Engineer: The binder, an antibody Fv, covers a strand, a neighboring helix and nearby loops on the transcription elongation factor Spt4.

The target sequence is: MAAKKPSACGECHLVLADGVDQCPRHPSSRVSSDWNGYVIIMQPNRSEIAKRLQVELPGKYALKVNIN

The starting design is: VH: QVQLVQSGAEVKKPGSSVKVSCKASGGSISDYSIGWVRQAPGQGLEWVGSVVAMFGITNYARKFQGRVTITADKSSNIAYMELTSLRFEDTAVYYCARAGSIGTDYDGNVVFIGIDVWGQGTTVTVSS VL: QSALTQPPSASGSPGQSVTISCTGTYNDIGRYDFVSWYQQHAGKVPKLMIFEVSQRPSGVPDRFSGSKSGNTASLTVSGLQAEDEADYYCSSYDNSLKAEVFGGGTKLTVL

The two are predicted to dock like this:
Amino acid sequence: MAAKKPSACGECHLVLADGVDQCPRHPSSRVSSDWNGYVIIMQPNRSEIAKRLQVELPGKYALKVNIN
Amino acid sequence: QVQLVQSGAEVKKPGSSVKVSCKASGGSISDYSIGWVRQAPGQGLEWVGSVVAMFGITNYARKFQGRVTITADKSSNIAYMELTSLRFEDTAVYYCARAGSIGTDYDGNVVFIGIDVWGQGTTVTVSS
Amino acid sequence: QSALTQPPSASGSPGQSVTISCTGTYNDIGRYDFVSWYQQHAGKVPKLMIFEVSQRPSGVPDRFSGSKSGNTASLTVSGLQAEDEADYYCSSYDNSLKAEVFGGGTKLTVL
Repeated sequence: MAAKKPSACGECHLVLADGVDQCPRHPSSRVSSDWNGYVIIMQPNRSEIAKRLQVELPGKYALKVNIN
Repeated sequence: QVQLVQSGAEVKKPGSSVKVSCKASGGSISDYSIGWVRQAPGQGLEWVGSVVAMFGITNYARKFQGRVTITADKSSNIAYMELTSLRFEDTAVYYCARAGSIGTDYDGNVVFIGIDVWGQGTTVTVSS
Repeated sequence: QSALTQPPSASGSPGQSVTISCTGTYNDIGRYDFVSWYQQHAGKVPKLMIFEVSQRPSGVPDRFSGSKSGNTASLTVSGLQAEDEADYYCSSYDNSLKAEVFGGGTKLTVL
């Protein structure tokens, strides 16, 4: 049985834990299970991709999130 | 489904250069990262480098630093790997590959952790 | 070039389970959870079976599972089928080389 794809935050792109439907950092932002690619960021202050994604905390972030 | 189609086989002399193309279809390379992996005859897999196409961020294995250039042309949906100063040991099948998942090391370098779509491979033979 | 150590061969009968080991060092498998496993049938391109130590891509049967302990990662294939006969490569990220490293491959034979 395949696992359900988690949602990602439309604002910060954080990939949420399984079954979570609200971003803990942006509770009013839309979330979506329609996202492509991800990056695991360990040291945001050292990571160019973290700077371009505008994230300051370690985590898993979707590269593209589609909100509809 | 995303598919990656690579340019044809190349026979090159030592000291020359090769540029291999990798055209994506069924999806945009700007949504993912493109990596390059080679396999010498009878040997295992070896990572060459990558580009995060959306941002143009590259990461090259240290042994290829200074000899490899990896680019992505988002408008044509084609990635390229150019390897210069070819040596006999560069003889291999070169695969382009899409990573659906990437990471960073503790120094912030991009790391491919899951290569989920592979091109058909391009045989590069370095022979005098 | 750091190689991850895999047994050169493994075998099992249909329906049995086989575990393929992949031993590295603290600087690769022990340092990051960036372990992947690839299946390569003869004359074909590799296929991703496991990533992030234990995650299965969509379309990979759940009889393929991955784990690690210390510096050793493991791929377990349960319910062995004839189509599982292939070469299997592990990979990880080596912090000193700043590159992915691959194991030498294990030829899995289904008896």

How do they meet?

Analyst: The third heavy-chain loop runs along the target strand from Y38 to I41, and the second lies against the helix carrying I49 and R52. These structures and all the outcomes come from computation, not experiment. Binder residues are marked HC or LC for heavy or light chain, numbered sequentially along each, and unmarked residues are the target's.

Engineer: The first round swaps T to D at HC position 104 and I to V at HC position 113. HC T104 hydrogen bonds to the backbone of I40 and M42, and HC I113 packs on I40. Is predicted binding more or less avid?

Analyst: Less avid, it seems. No reliable pose emerges. Burying a charge against the strand may be costly, though the smaller valine could also matter.

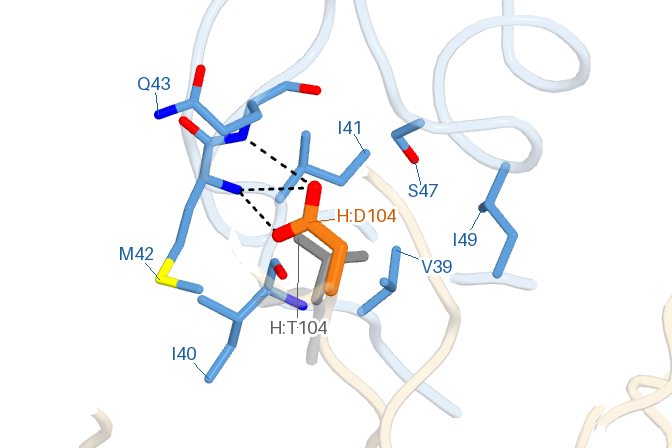
The T to D swap at HC position 104 near I40 and M42, with the old side chain gray, the new one orange and target residues blue. Only one of the repeated predictions is pictured each time, with dashes for its possible hydrogen bonds; the text follows the consensus of the predictions, so the two can differ.

Engineer: HC D107 forms a salt bridge with R46. Is D to K at that position an upgrade or a downgrade?

Analyst: A predicted downgrade, with no dependable pose. Lysine probably repels the arginine that aspartate attracts.

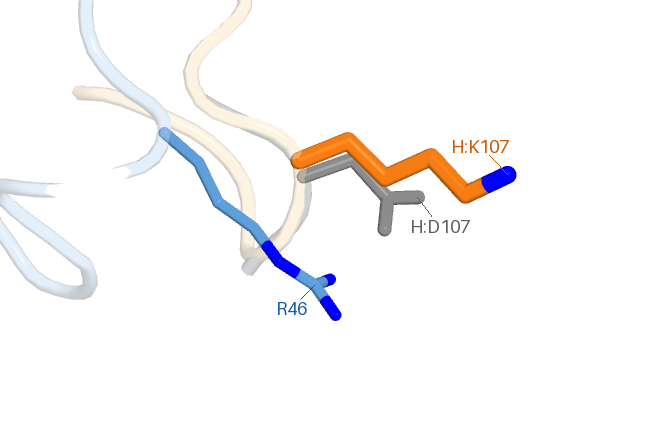
The D to K swap at HC position 107, with R46.

Engineer: HC Y32 only grazes N36 and G37. What does Y to F at that position do to binding strength?

Analyst: Predicted strength increases, and this becomes the running best. HC F32 makes no steady target contact, so the benefit may be indirect. HC S101 gains a hydrogen bond to the Y38 backbone and HC I113 packs on Y38, while HC G100 loses its backbone bond to Y38 and HC I57 leaves E48.

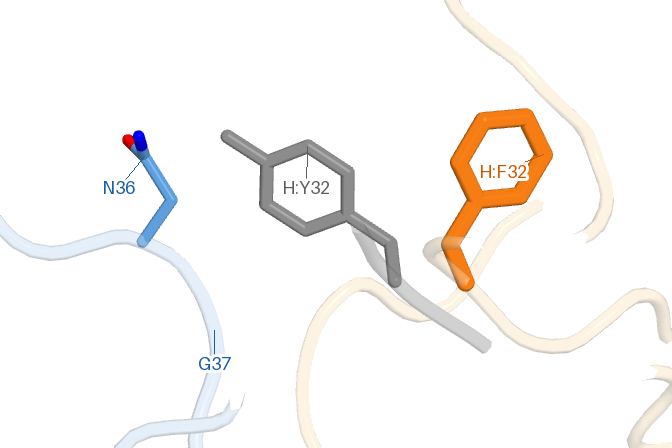
The Y to F swap at HC position 32, with N36 and G37.

Engineer: LC Y32 packs on M42. After Y to W at LC position 32, is binding more or less avid?

Analyst: Far less avid, the prediction suggests. The pose becomes uncertain, perhaps because the larger ring fits poorly beside M42.

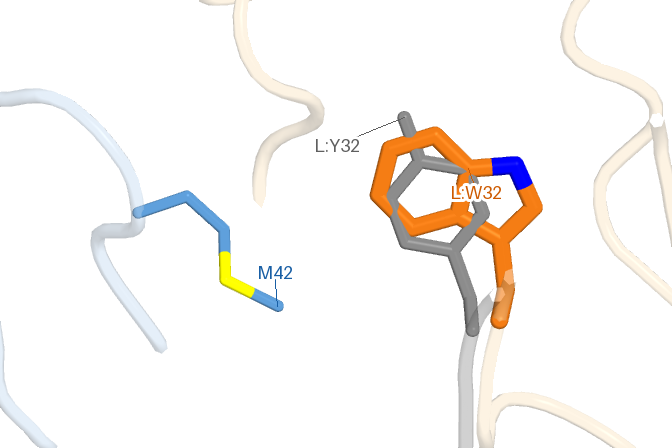
The Y to W swap at LC position 32, with M42.

Engineer: HC Y106 packs on M42 and Q43, and its backbone hydrogen bonds to R46. Is Y to F at that position an upgrade or a downgrade?

Analyst: Neither; a sideways move in the prediction, so tyrosine stays. Phenylalanine keeps the packing, though the R46 bond goes, as does a salt bridge from LC E52 to K60. The ring seems to matter more than its hydroxyl.

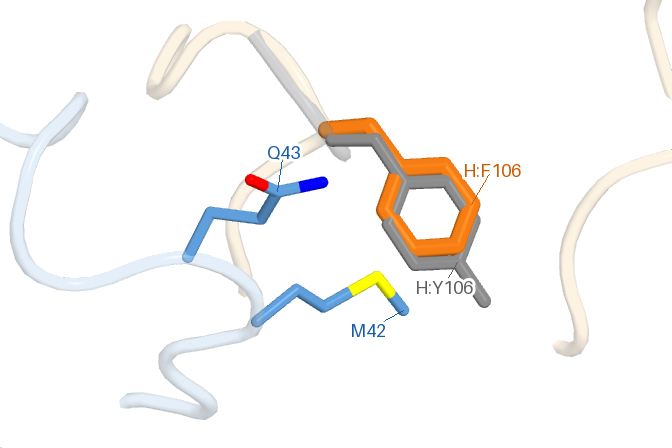
The Y to F swap at HC position 106, with M42 and Q43.

Engineer: HC F55 packs on I49, R52 and L53, with a hydrogen bond from its backbone to R52. How does F to L at that position affect binding strength?

Analyst: Predicted strength decreases. Leucine retains only I49, although HC I57 regains E48. The broad ring probably covers this helix face better.

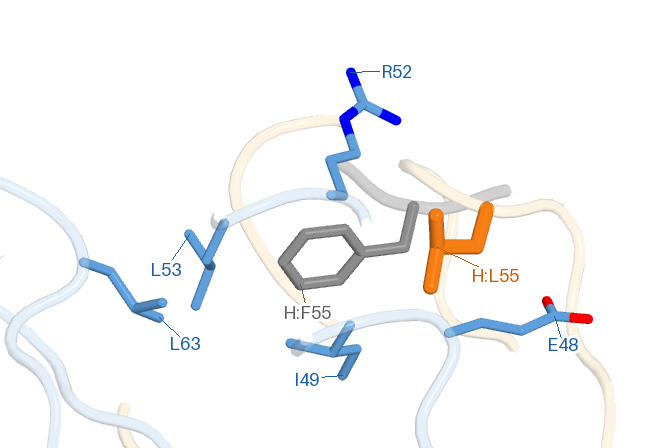
The F to L swap at HC position 55, with I49, R52 and L53.

Engineer: This round pairs I to V at HC position 57 with I to T at HC position 113. HC I57 rests on I49, and HC I113 on Y38 and I40. More or less avid?

Analyst: Far less avid, by prediction, with no trustworthy pose. Both swaps trim hydrophobic side chains that cover hydrophobic target residues, so either could be responsible.

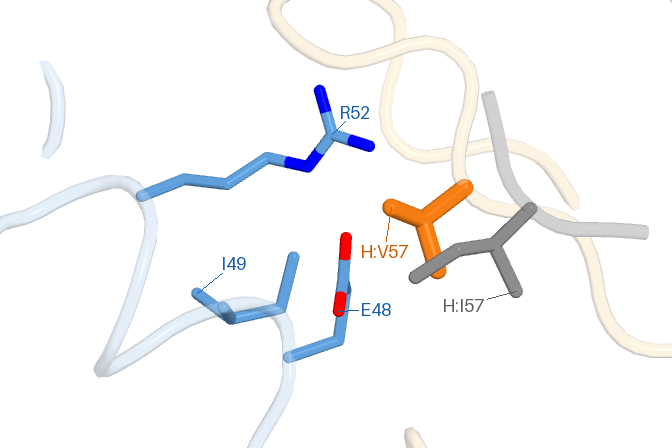
The I to V swap at HC position 57, with E48, I49 and R52.

Engineer: Take S to G at HC position 101 with F to D at LC position 51. HC S101 packs on Y38 and bonds to its backbone, while LC F51, in the framework, just brushes it. Upgrade or downgrade?

Analyst: Neither, as computed, so the running best stands. Both new residues only skim Y38, LC E52 stops packing on it, and the salt bridges to K60 and K64 go. New contacts may compensate: HC D31 meets N36 and G37, and HC M54 meets L63.

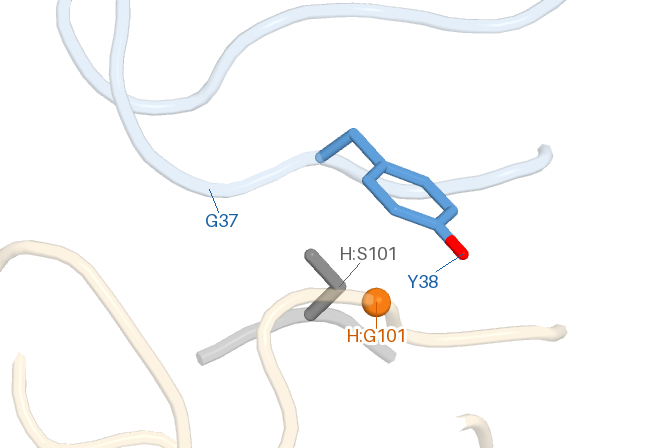
The S to G swap at HC position 101, with G37 and Y38.

Engineer: Now come D to E at HC position 107 and G to S at HC position 108. HC D107 pairs with R46, and HC G108 lightly touches R46 and S47. What happens to binding strength?

Analyst: It is predicted to fall. Serine bonds to the R46 backbone and packs on S47, but glutamate finds no steady partner and HC F55 loses its bond to R52. Replacing glycine may distort the loop, though the swaps cannot be separated.

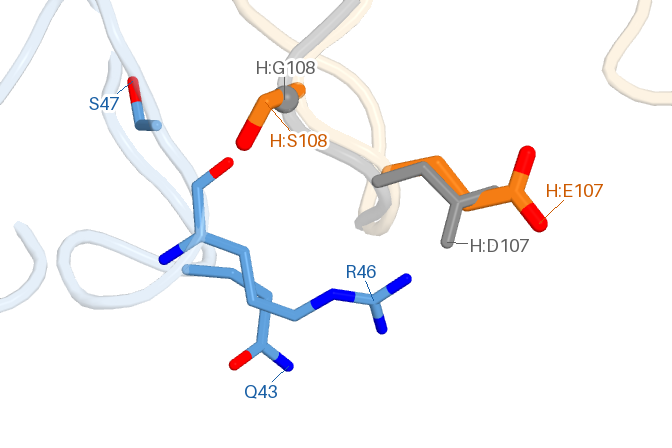
The HC swaps D to E at position 107 and G to S at position 108, with Q43, R46 and S47.

Engineer: HC G100 makes only glancing contact with G37, Y38 and L63. After G to Y at that position, is binding more or less avid?

Analyst: Less avid, it seems from the prediction. No convincing pose appears, and a bulky ring may be hard to fit here.

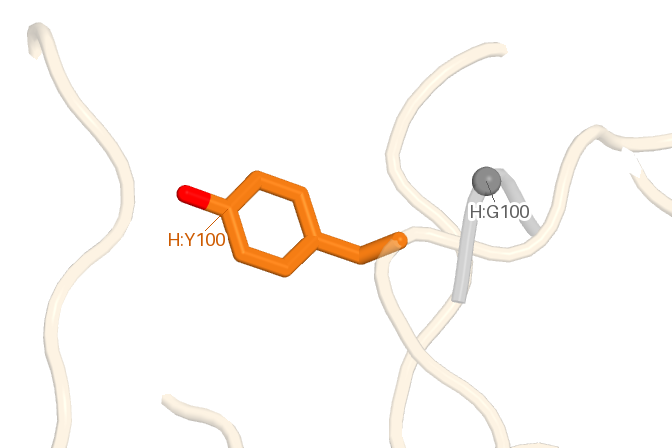
The G to Y swap at HC position 100, with no target residue close enough to draw.

Engineer: Consider S to D at HC position 101 with Y to F at LC position 32. The serine bonds to and packs on Y38, and the tyrosine lies on M42. Upgrade or downgrade?

Analyst: A large predicted downgrade, without a reliable pose. A charge beside the Y38 backbone may be unfavorable, but the lost LC hydroxyl could also count.

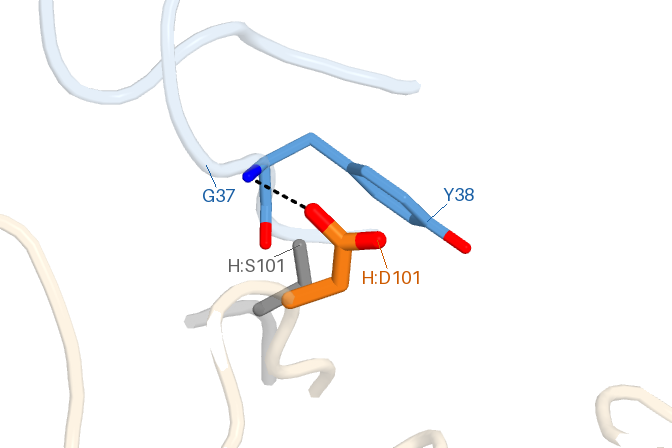
The S to D swap at HC position 101, with G37 and Y38.

Engineer: Back at HC Y106, which contacts M42, Q43 and R46, how does Y to R affect binding strength?

Analyst: Predicted strength decreases, and the pose is unresolved. Since phenylalanine is tolerated, the likely problem is losing the ring or adding positive charge near R46.

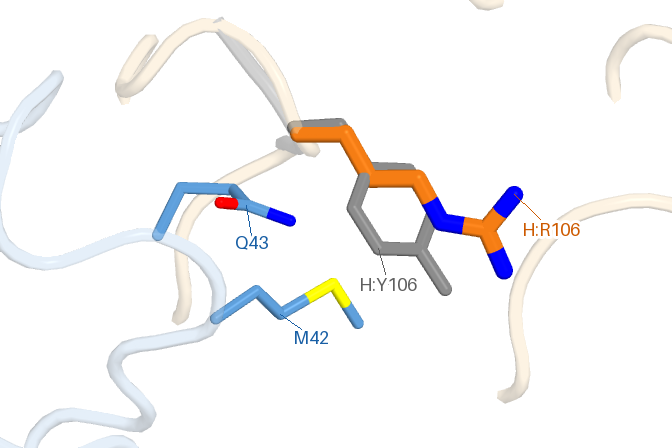
The Y to R swap at HC position 106, with M42 and Q43.

Engineer: This round combines D to E at HC position 107 with F to E at LC position 34. The aspartate pairs with R46, and the phenylalanine packs on M42. More or less avid?

Analyst: Far less avid in the prediction, with no settled pose. Placing a charge against the nonpolar M42 is a plausible cause, though that swap is not isolated.

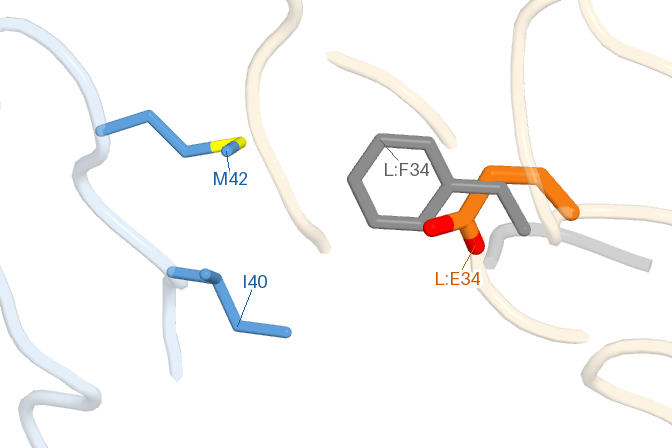
The F to E swap at LC position 34, with I40 and M42.

Engineer: LC F51 sits in light contact with Y38. Is F to I at that position an upgrade or a downgrade?

Analyst: A computed downgrade, lacking a dependable pose. The contacts don't explain it, especially as aspartate is tolerated here in a paired swap.

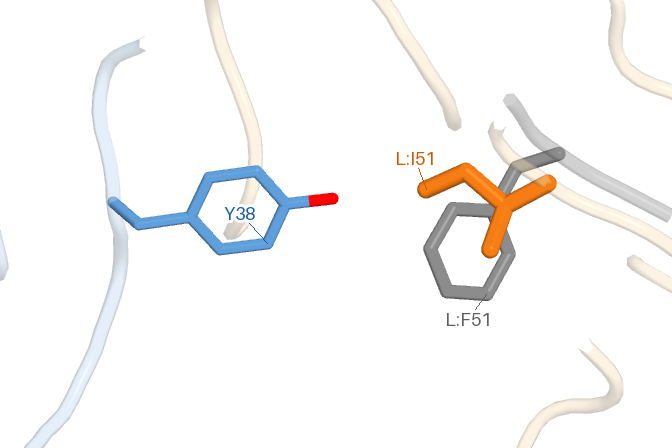
The F to I swap at LC position 51, with Y38.

Engineer: Take T to S at HC position 104 and D to P at HC position 105. HC T104 bonds to the backbone of I40 and M42, and HC D105 grazes M42. What is the impact on binding strength?

Analyst: Predicted strength is about unchanged, and neither swap is kept. The pose differs, however: serine just brushes Y38 and proline packs on W35. That says little about whether serine suits the original arrangement.

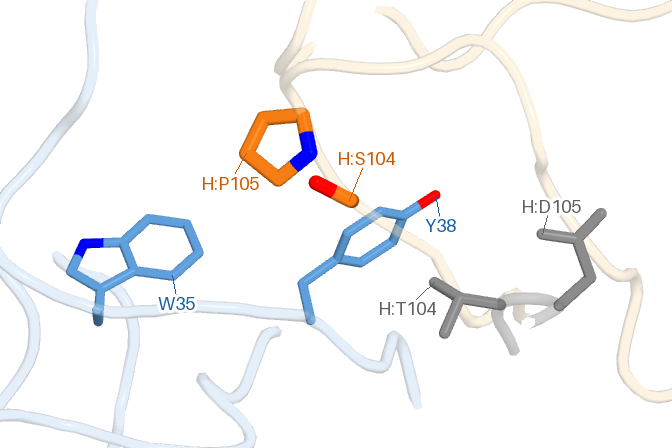
The HC swaps T to S at position 104 and D to P at position 105, with W35 and Y38 and the old binder laid onto the new pose.

Engineer: With HC T104 again bonded to I40 and M42, does T to V alone make binding more or less avid?

Analyst: Less avid, as modelled. Valine bonds backbone to backbone with both and packs on I41 and I49, and LC F34 gains I40. But HC Y106 loses Q43 and LC Y32 loses M42. Valine has nearly threonine's shape, so the missing hydroxyl likely matters.

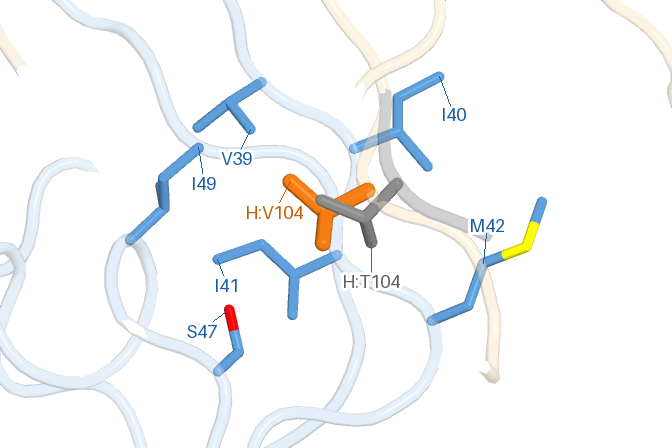
The T to V swap at HC position 104, with I40, I41, M42 and I49.

Engineer: Now come S to N at HC position 101 and I to L at HC position 102. HC S101 bonds to and packs on Y38, while HC I102 pairs its backbone with Y38 and I40 and packs on V39. Upgrade or downgrade?

Analyst: A predicted upgrade, and the new running best. Both positions keep their contacts, and HC I113 leaves Y38. The fit may be subtly better, but the contacts show no clear cause, and neither swap can take sole credit.

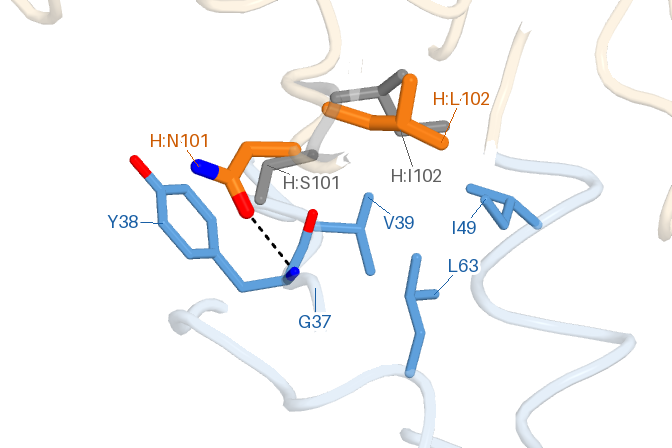
The HC swaps S to N at position 101 and I to L at position 102, with Y38 and V39.

Engineer: Consider G to E at HC position 100 with D to E at HC position 107. The glycine skims G37, Y38 and L63, and the aspartate pairs with R46. What happens to binding strength?

Analyst: Predicted strength increases, and both swaps are kept. HC E100 packs on G37, HC E107 only grazes R46, and LC F34 leaves M42. The new packing may help, though neither swap is isolated. The R46 salt bridge appears dispensable here.

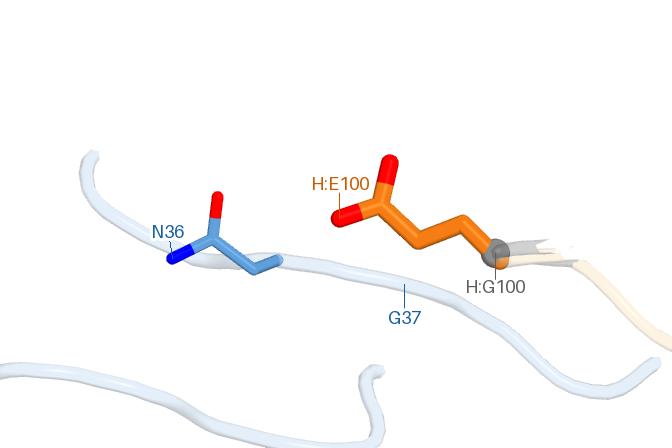
The G to E swap at HC position 100, with N36 and G37.

Engineer: Which design is best overall?

Analyst: That one, carrying HC F32, E100, N101, L102 and E107. It is predicted to bind far better than the start, with moderate confidence in the interface.

Its sequence is: VH: QVQLVQSGAEVKKPGSSVKVSCKASGGSISDFSIGWVRQAPGQGLEWVGSVVAMFGITNYARKFQGRVTITADKSSNIAYMELTSLRFEDTAVYYCARAENLGTDYEGNVVFIGIDVWGQGTTVTVSS VL: QSALTQPPSASGSPGQSVTISCTGTYNDIGRYDFVSWYQQHAGKVPKLMIFEVSQRPSGVPDRFSGSKSGNTASLTVSGLQAEDEADYYCSSYDNSLKAEVFGGGTKLTVL

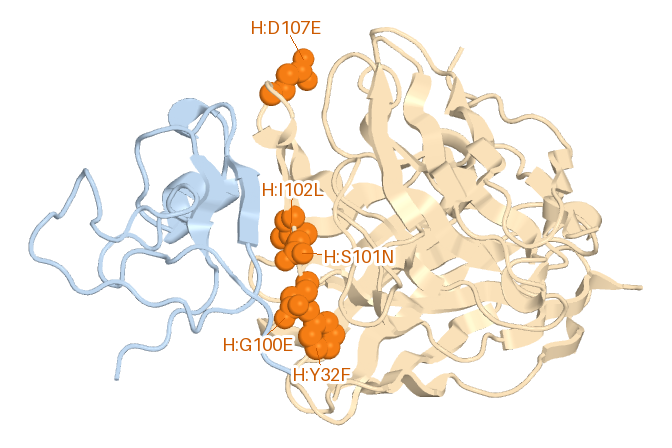
The final complex, with the target pale blue, the binder pale orange and side chains that differ from the start as orange spheres.

Engineer: So what does this target want from a binder?

Analyst: The predictions favor a loop that pairs its backbone with the strand at Y38 and I40. That loop works best with neutral, polar asparagine at HC 101, hydrophobic leucine at HC 102 over V39, and threonine's hydroxyl at HC 104. Around it, they favor an aromatic ring at HC 106 and tyrosine at LC 32 on M42, phenylalanine at HC 55 on the helix, and isoleucines at HC 57 and 113 covering I49 and I40. Away from that core, they prefer phenylalanine at HC 32 and glutamates together at HC 100 and 107.

They disfavor positive charge near R46, bulky rings at HC 100 or tryptophan at LC 32, isoleucine at LC 51, and trimming the hydrophobic contacts. Acidic residues at HC 101, HC 104 and LC 34 also look risky, though that evidence comes only from paired swaps.